Student: The target is endoribonuclease YoeB from Cyanophyceae.

Target sequence: MTKNKSSQDKAKSTVHRTSDFSPRFQQERDWWNKQKSNKASKVFKLVKAVEQDPFHGLGKPEPLKYVGADTWSRRIDLEHRLVYRVHSNYIEFIACRYHYNAK

Starting minibinder sequence: MEWYITDNGNLKAWLPMKNGKEPFATIIRLMKNVFSIDVYANKDDDEPLVSVQVKVKSLEEVLEIGEKVLKEAVKEQLEKEAQ

Computed backbone of the complex, before any changes:
């Protein structure tokens, strides 16, 4: 008795969305990986959680109310967010780091 | 109110209380002209007292809103502790 058949059946029977990783997201993910911190692992887990269910789960998913109905964030830490947009057939990963240069 | 730039390039301000606590607010940019303002009771908390999203036209506007949000959250915390 194995889980392999159940996993394949689940993948076939659920709403499928591919993942699109924007250039900004890719650069920011690479930045996290160079830091060699627990945050790189957190970003990875959040991406997987979004792919599994873009509206519920890890990281306190919240819609970005001023940006559009299907743009969401999840918390990486106090100062960083994973930002993504949900389309009918794909998930657009927009950002996973934030910095603000104010003065 | 004085806003400081964090090591990550975000904005942070404290509102020290007479009871020795130092609640603080962060302002992070989510997208162009869209910010999250989060208020924390303690530096080690991972859940904010309040989190609001704002769309603004200028940095000055987000700082004004951030000050109001921080002060209001601290006032609410003080009233809750007094009960």
């Amino acid at each position: 008795m194995t889980k392999n058949k159940s996993s394949q059946d689940k993948a076939k029977s659920t709403v499928h969305r591919t993942s699109d990783f924007s250039p900004r997201f890719q650069q920011e993910r690479d930045w996290w990986n160079k830091q060699k911190s627990n945050k790189a692992s957190k970003v990875f887990k959040l991406v997987k959680a979004v792919e599994q269910d873009p509206f519920h789960g890890l990281g306190k998913p919240e819609p970005l109310k001023y940006v559009g109905a299907d743009t969401w964030s999840r918390r990486i830490d106090l100062e960083h967010r994973l930002v993504y947009r949900v389309h009918s057939n794909y998930i657009e990963f927009i950002a996973c780091r934030y910095h603000y240069n104010a003065k | 109110m004085e806003w400081y730039i964090t090591d990550n390039g975000n904005l942070k301000a404290w509102l020290p209380m007479k009871n020795g606590k130092e609640p603080f607010a962060t302002i992070i940019r989510l997208m162009k002209n869209v910010f999250s303002i989060d208020v924390y009771a303690n530096k080690d908390d991972d859940e904010p007292l309040v989190s609001v999203q704002v769309k603004v036209k200028s940095l000055e506007e987000v700082l004004e809103i951030g000050e109001k949000v921080l002060k209001e959250a601290v006032k609410e915390q003080l009233e809750k502790e007094a009960q």

Every structure and binding outcome discussed here is a computational prediction rather than a measurement.

The first mutant carries N10G, R29H and V54I. Binder N10 hydrogen-bonds to target E79, R29 rests against target Y100, and V54 grazes target Y66. Does binding drop?

Tutor: Yes, it is predicted to drop. The mutant has no reliable placement on the target, so its contacts are unknown. Losing the N10 hydrogen bond or loosening a strand with glycine might contribute, but the substitutions cannot be separated.

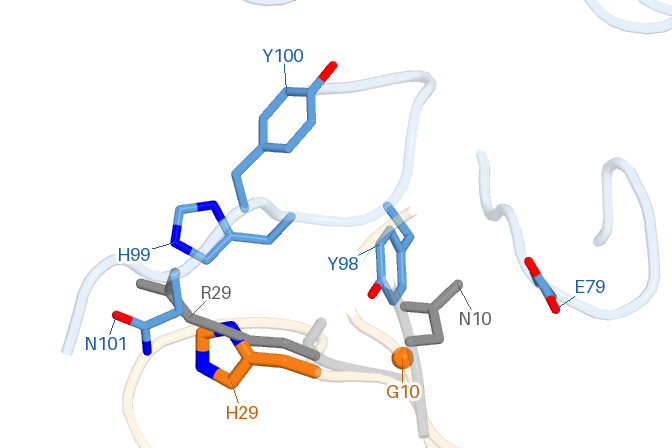
R29H and N10G near target E79 and Y100, with old side chains gray, new ones orange and target residues blue. Here and below, any dashes link polar atoms that lie close in one sampled model; the text goes by what most predictions agree on, which may be fewer bonds.

Student: Binder Y40, in the fourth strand, lies against target L78. What is the effect of Y40W on affinity?

Tutor: Predicted affinity increases, and this mutant becomes the running best. W40 still meets L78, and its larger ring probably covers the leucine better. Elsewhere, binder M31 gains contact with target Y100, while binder I28 loses target R81.

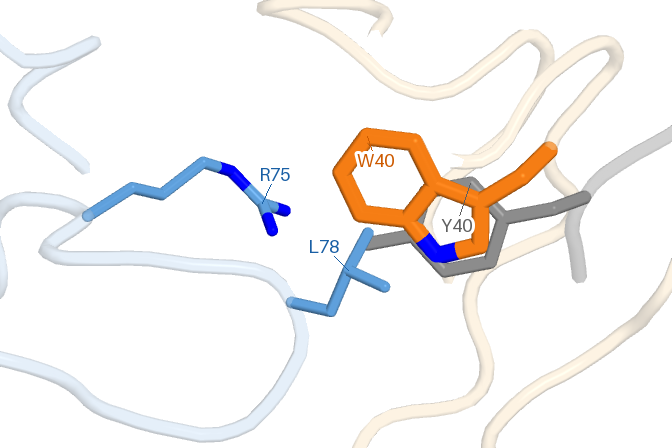
Y40W beside target R75 and L78.

Student: Binder N10 hydrogen-bonds to target E79, D38 forms salt bridges with target R75 and R81, and W40 covers target L78. Where does a mutant with N10S, D38N and W40Y land relative to the running best?

Tutor: Below it in the predictions, and the binder shifts position. S10 keeps the E79 bond, and N38 and Y40 both hydrogen-bond to R75, but the salt bridges vanish. Neutralizing the aspartate and giving up the tryptophan are both plausible costs.

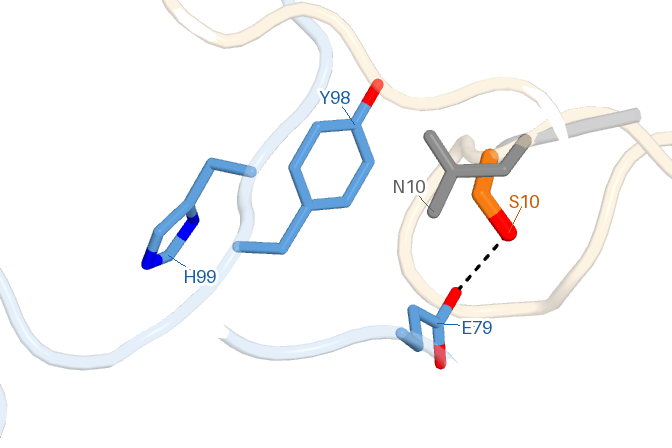
N10S with target E79, Y98 and H99.

Student: Binder M31, in the third strand, touches target V67 and Y100. Could M31Y give a tighter hold?

Tutor: No, the modelled hold is looser. Y31 keeps V67 but loses Y100, and binder F24 leaves target L78, although other contacts form. Flexible methionine may fit this spot better than a rigid ring.

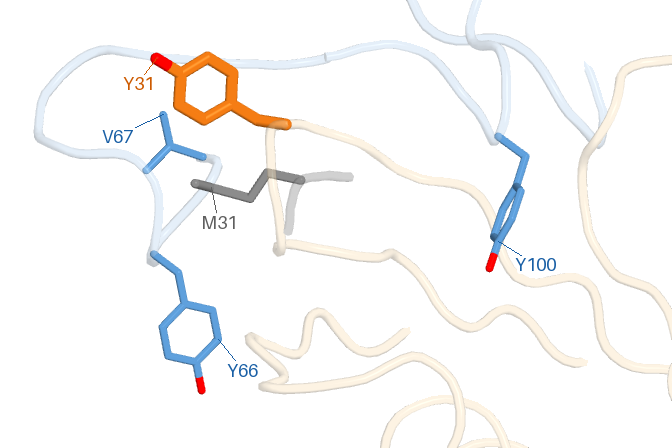
M31Y with target Y66, V67 and Y100.

Student: Binder D46 sits in a loop and only brushes target R75. Does D46Y weaken or strengthen binding?

Tutor: It weakens predicted binding. Y46 reaches target K60, but binder L30 loses its backbone hydrogen bond to target Y98, and M31 loses target Y100. An acid may suit these positively charged surroundings even without close contact.

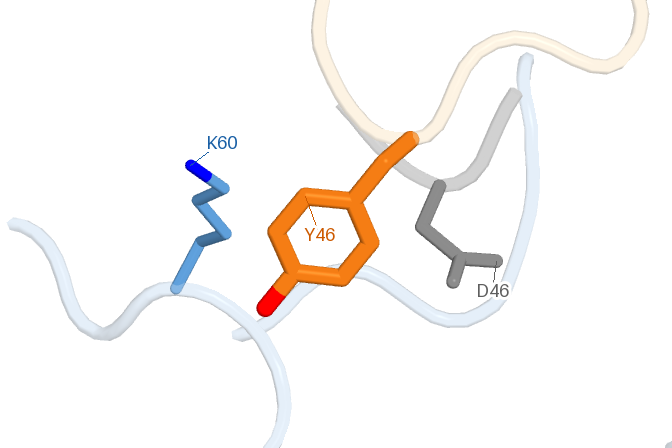
D46Y beside target K60.

Student: Binder T6, in the first strand, hydrogen-bonds to target E79. Is the T6R version a better binder than the running best?

Tutor: No, it is predicted to be far poorer. R6 does form a salt bridge with E79, but binder N10 switches its bond to that residue's backbone, and binder L30 loses its bond to target Y98. The long arginine probably disturbs a closely fitted polar network.

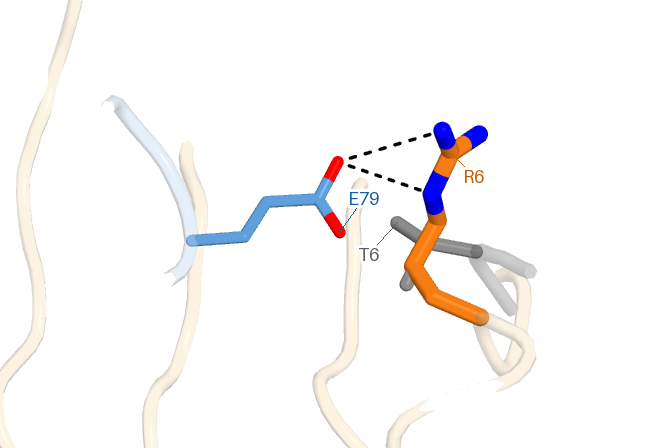
T6R beside target E79.

Student: Binder R29 leans on target Y100, K32 skims it from a loop, and V34 meets target Y66. Judge the mutant with R29L, K32Y and V34F: does binding drop?

Tutor: Yes, computed binding drops sharply, and no dependable arrangement emerges. Added hydrophobic bulk may fit poorly against these tyrosines, but no single substitution can be blamed.

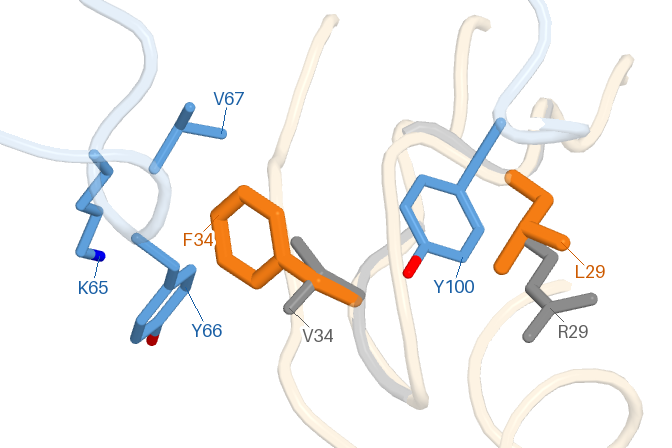
R29L and V34F overlaid on the earlier design's pose, near target Y66, V67 and Y100.

Student: How does R29Y alone affect affinity, given that this third-strand arginine rests on target Y100?

Tutor: Predicted affinity decreases. Y29 only grazes target H99 and Y100, and the backbone bond from binder L30 to target Y98 disappears. Arginine's flexible stem may lie along Y100 more easily than a second ring can.

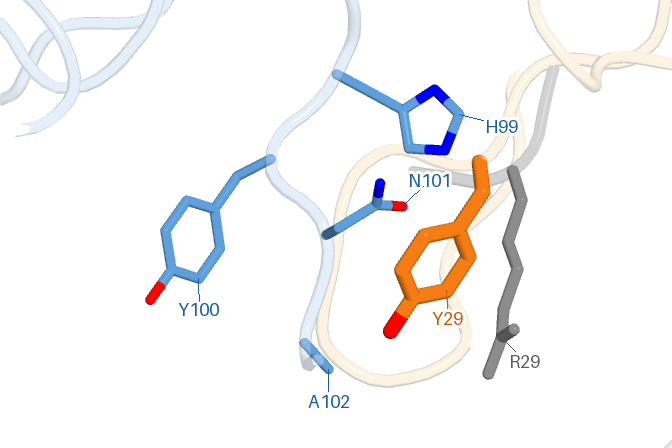
R29Y near target H99 and Y100.

Student: Binder I28 touches target E79, and P48 touches target R75. Binder Q53, in the fifth strand, hydrogen-bonds to the backbone of target P63 and K65. Where do I28T, P48G and Q53Y together land?

Tutor: Far below the running best in predicted binding, with no trustworthy pose. Tyrosine probably cannot reproduce the bonds of glutamine's amide, though the other substitutions also remove packing surface and loop rigidity.

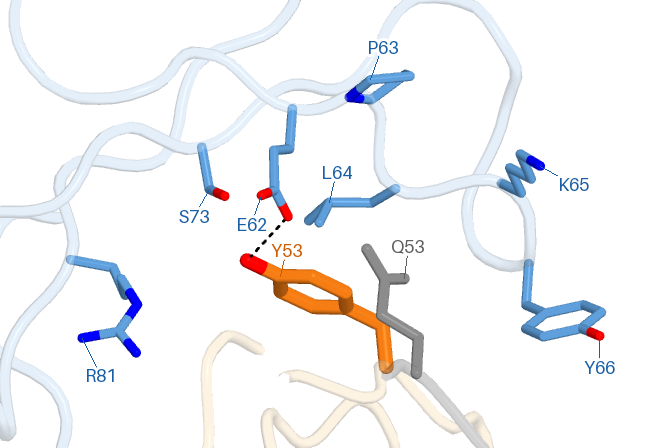
Q53Y near target P63, L64, K65 and Y66.

Student: Further along that strand, binder K55 lies against target Y66. Could K55E tighten the hold?

Tutor: No, a looser hold is expected. E55 still touches Y66, while binder M31 loses target Y100. Lysine's length and positive charge may suit the aromatic ring better, but the contacts do not settle it.

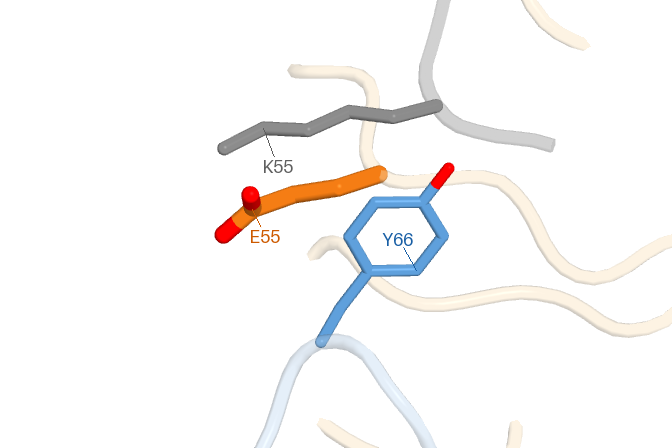
K55E beside target Y66.

Student: Binder D38, in the fourth strand, pairs with target R75 and R81. Does D38Y weaken or strengthen binding?

Tutor: It greatly weakens predicted binding, leaving the binder without a convincing placement. This substitution stands alone, so it points directly to position 38. A compact negative group between the arginines seems important, and tyrosine is both neutral and bulky.

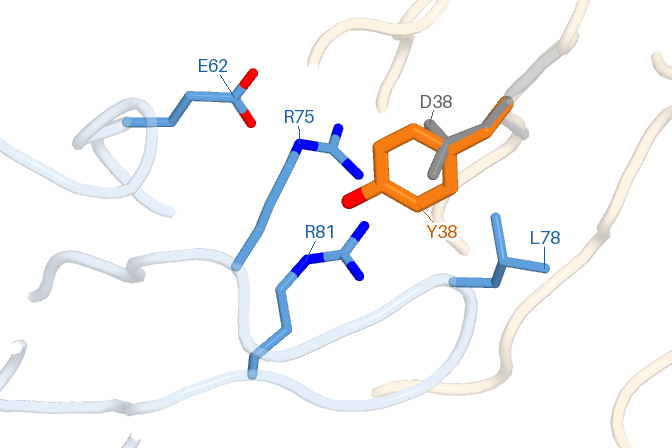
D38Y overlaid on the earlier design's pose, near target R75, L78 and R81.

Student: Binder I28 contacts target E79, M31 contacts target V67 and Y100, and D38 bridges those arginines. Do I28V, M31Q and D38F make a better binder?

Tutor: No, a much poorer one is predicted, with its position too uncertain to read contacts. Losing the aspartate is a likely cause, given D38Y, although the other substitutions may contribute.

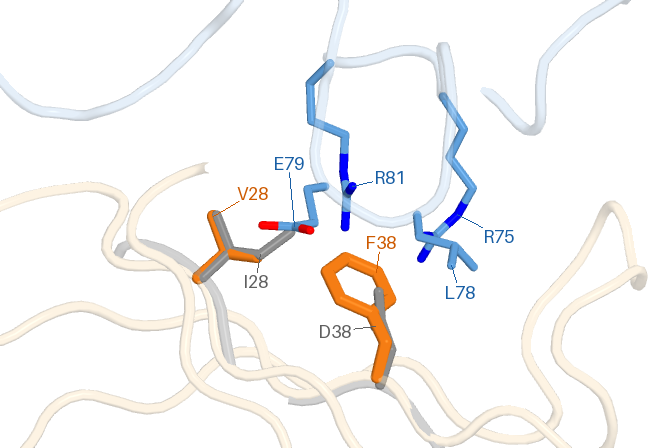
I28V and D38F overlaid on the earlier design's pose, near target R75, E79 and R81.

Student: Binder L30 makes a backbone bond to target Y98, Q53 bonds to target P63 and K65, and K55 touches target Y66. With L30A, Q53E and K55R, does binding drop?

Tutor: Yes, it drops steeply in the prediction, and no clear pose remains. One possible reason is that glutamate, unlike glutamine, cannot donate a hydrogen bond to a backbone carbonyl. That substitution is not isolated here, however.

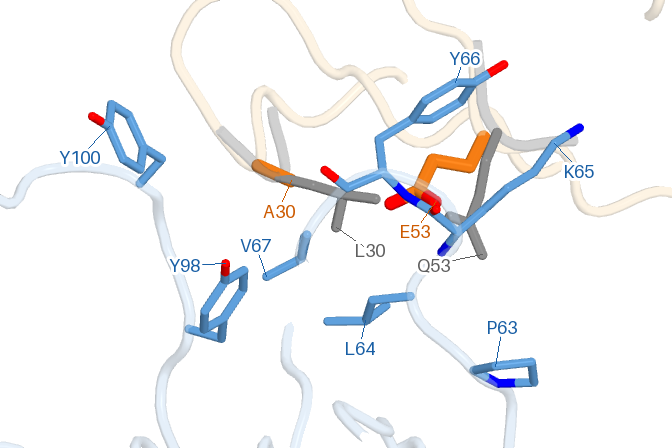
Q53E and L30A overlaid on the earlier design's pose, near target P63, K65 and Y98.

Student: Binder N10, in the second strand, hydrogen-bonds to target E79. Evaluate the effect of N10A on affinity.

Tutor: Computed affinity increases, so N10A joins Y40W in the running best. A10 nestles against E79, and binder N8 gains a hydrogen bond to target H80 and a backbone-to-backbone bond with target Y100. Some contacts go, including binder L30's bond to target Y98, but the small methyl group may let the neighboring loop settle closer.

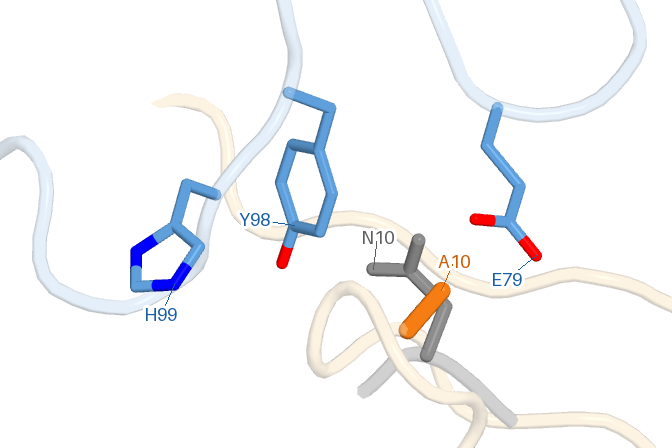
N10A with target E79, Y98 and H99.

Student: Binder K12, in the same strand, has no consistent target contact. Where does K12Y land relative to the running best?

Tutor: On par in predicted binding, so it is not kept. Y12 touches and hydrogen-bonds to target E79. That bond may only repay the cost of displacing water from the glutamate.

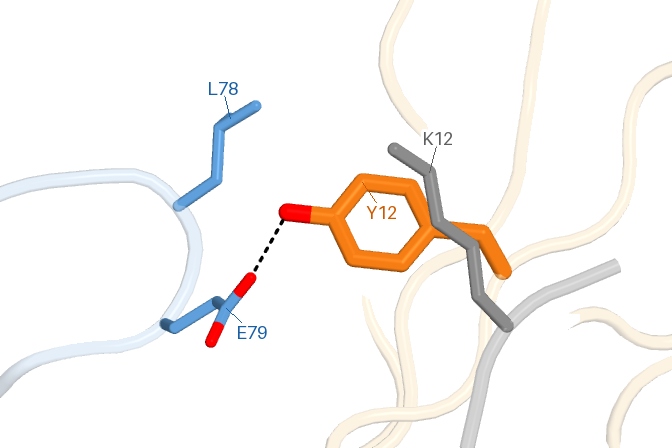
K12Y beside target L78 and E79.

Student: Binder R29 now makes a backbone hydrogen bond to target Y98. Could R29E give a tighter hold?

Tutor: No, the predicted hold is looser. E29 keeps the same bond, so the contacts do not explain the result. The charge reversal may be unfavorable here.

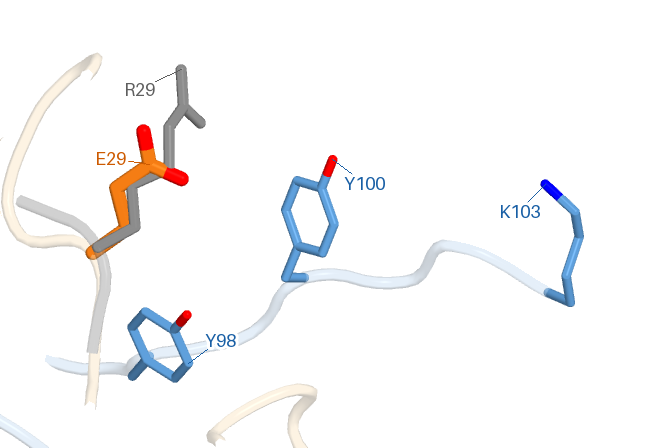
R29E near target Y98, Y100 and K103.

Student: Binder T6 hydrogen-bonds to target E79, K12 has no steady partner, and E47 forms a salt bridge with target K60. Do T6S, K12Y and E47D weaken or strengthen binding?

Tutor: They strengthen predicted binding, and all three enter the running best. S6 and Y12 both hydrogen-bond to E79, and binder I28 regains contact with it, while D47 only skims K60. Since K12Y alone makes no clear difference, the gain presumably needs at least one of the other substitutions.

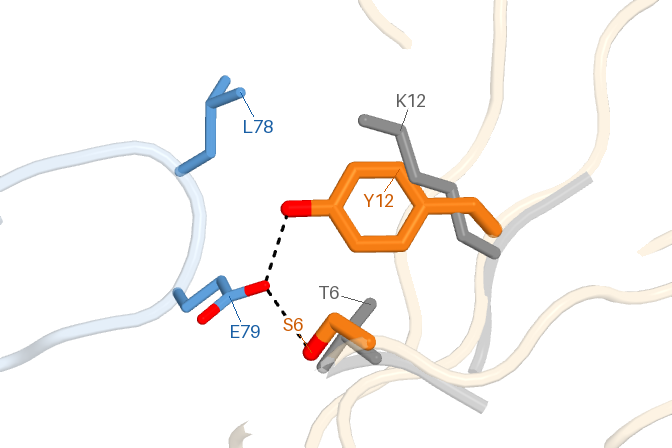
T6S and K12Y beside target L78 and E79.

Student: With binder S6 hydrogen-bonded to target E79, is the S6M version a better binder?

Tutor: No, it is modelled as poorer. M6 hardly reaches E79, although binder D47 gains a salt bridge with target K60. Together with T6R, this suggests that position 6 suits a short side chain with a hydroxyl.

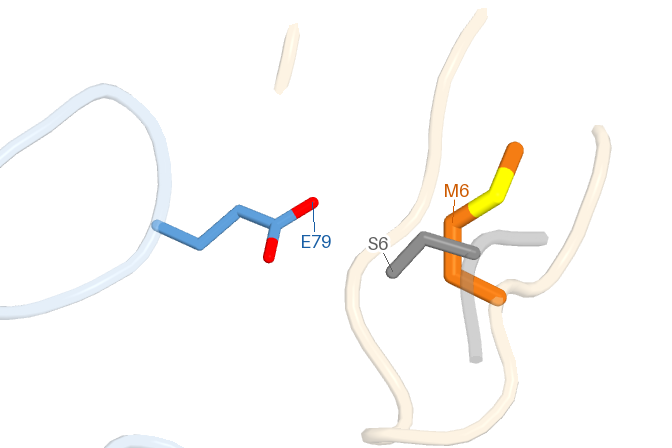
S6M beside target E79.

Student: Binder S6 bonds to target E79, L30 brushes target L64 and R81, and D47 grazes target K60. Judge the mutant with S6G, L30W and D47E: does binding drop?

Tutor: Yes, predicted binding falls a long way. W30 presses against target L64, V67, R81 and V83, and E47 meets K60. However, G6 loses the E79 bond, and binder I28 and S36 lose their contacts with R81. The tryptophan may crowd that arginine, but the missing hydroxyl could matter too.

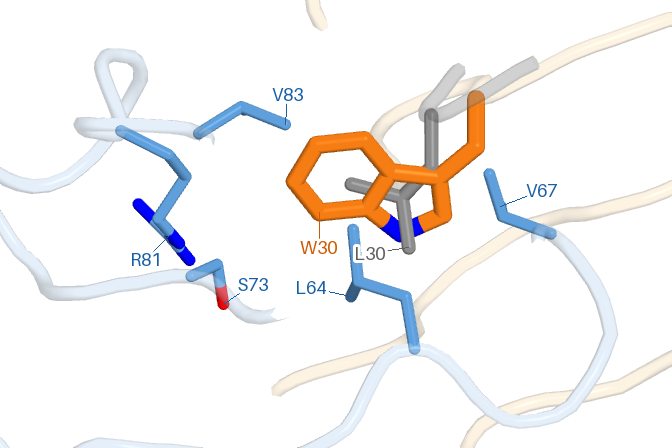
L30W among target L64, V67, R81 and V83.

Student: Which design is best overall?

Tutor: The one carrying T6S, N10A, K12Y, Y40W and E47D. It is predicted to bind far better than the starting design, with a confidently modelled interface.

Final sequence: MEWYISDNGALYAWLPMKNGKEPFATIIRLMKNVFSIDVWANKDDDDPLVSVQVKVKSLEEVLEIGEKVLKEAVKEQLEKEAQ

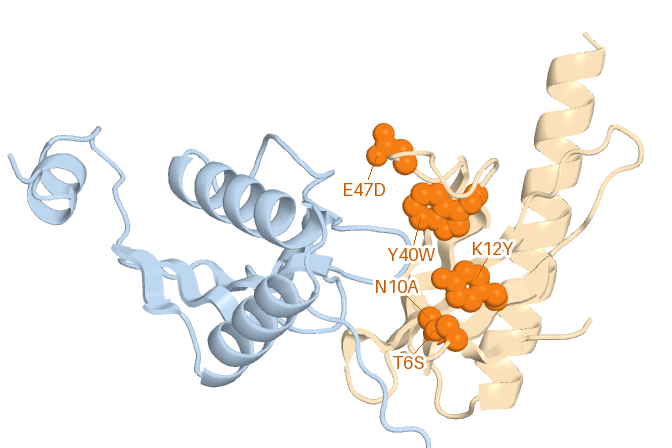
The final complex, with the target pale blue, the binder pale orange and side chains that differ from the start as orange spheres.

Student: What does this target want from a binder?

Tutor: The predictions favor an aspartate at binder position 38, pairing with target R75 and R81, supported by hydrogen bonds from binder S51 and S36. Beside it, tryptophan at position 40 suits target L78 better than tyrosine does.

Around target E79, they favor a small hydroxyl residue at binder position 6 and alanine at 10, with binder N8 bonding to target E79, H80 and Y100. Binder Y12 fits there, though it brings no clear gain alone.

Along the target's loops, they favor keeping binder R29 against target Y100, M31 against target V67 and K55 against target Y66. Binder Q53 offers its amide to the backbone of target P63 and K65, though it is only ever changed alongside other residues.

The predictions argue against removing the charge at binder position 38, placing long side chains at 6, putting tyrosine at 29, 31 or 46, and reversing the charge at 29 or 55. They also caution against adding a contact at the expense of the hydrogen bonds around it.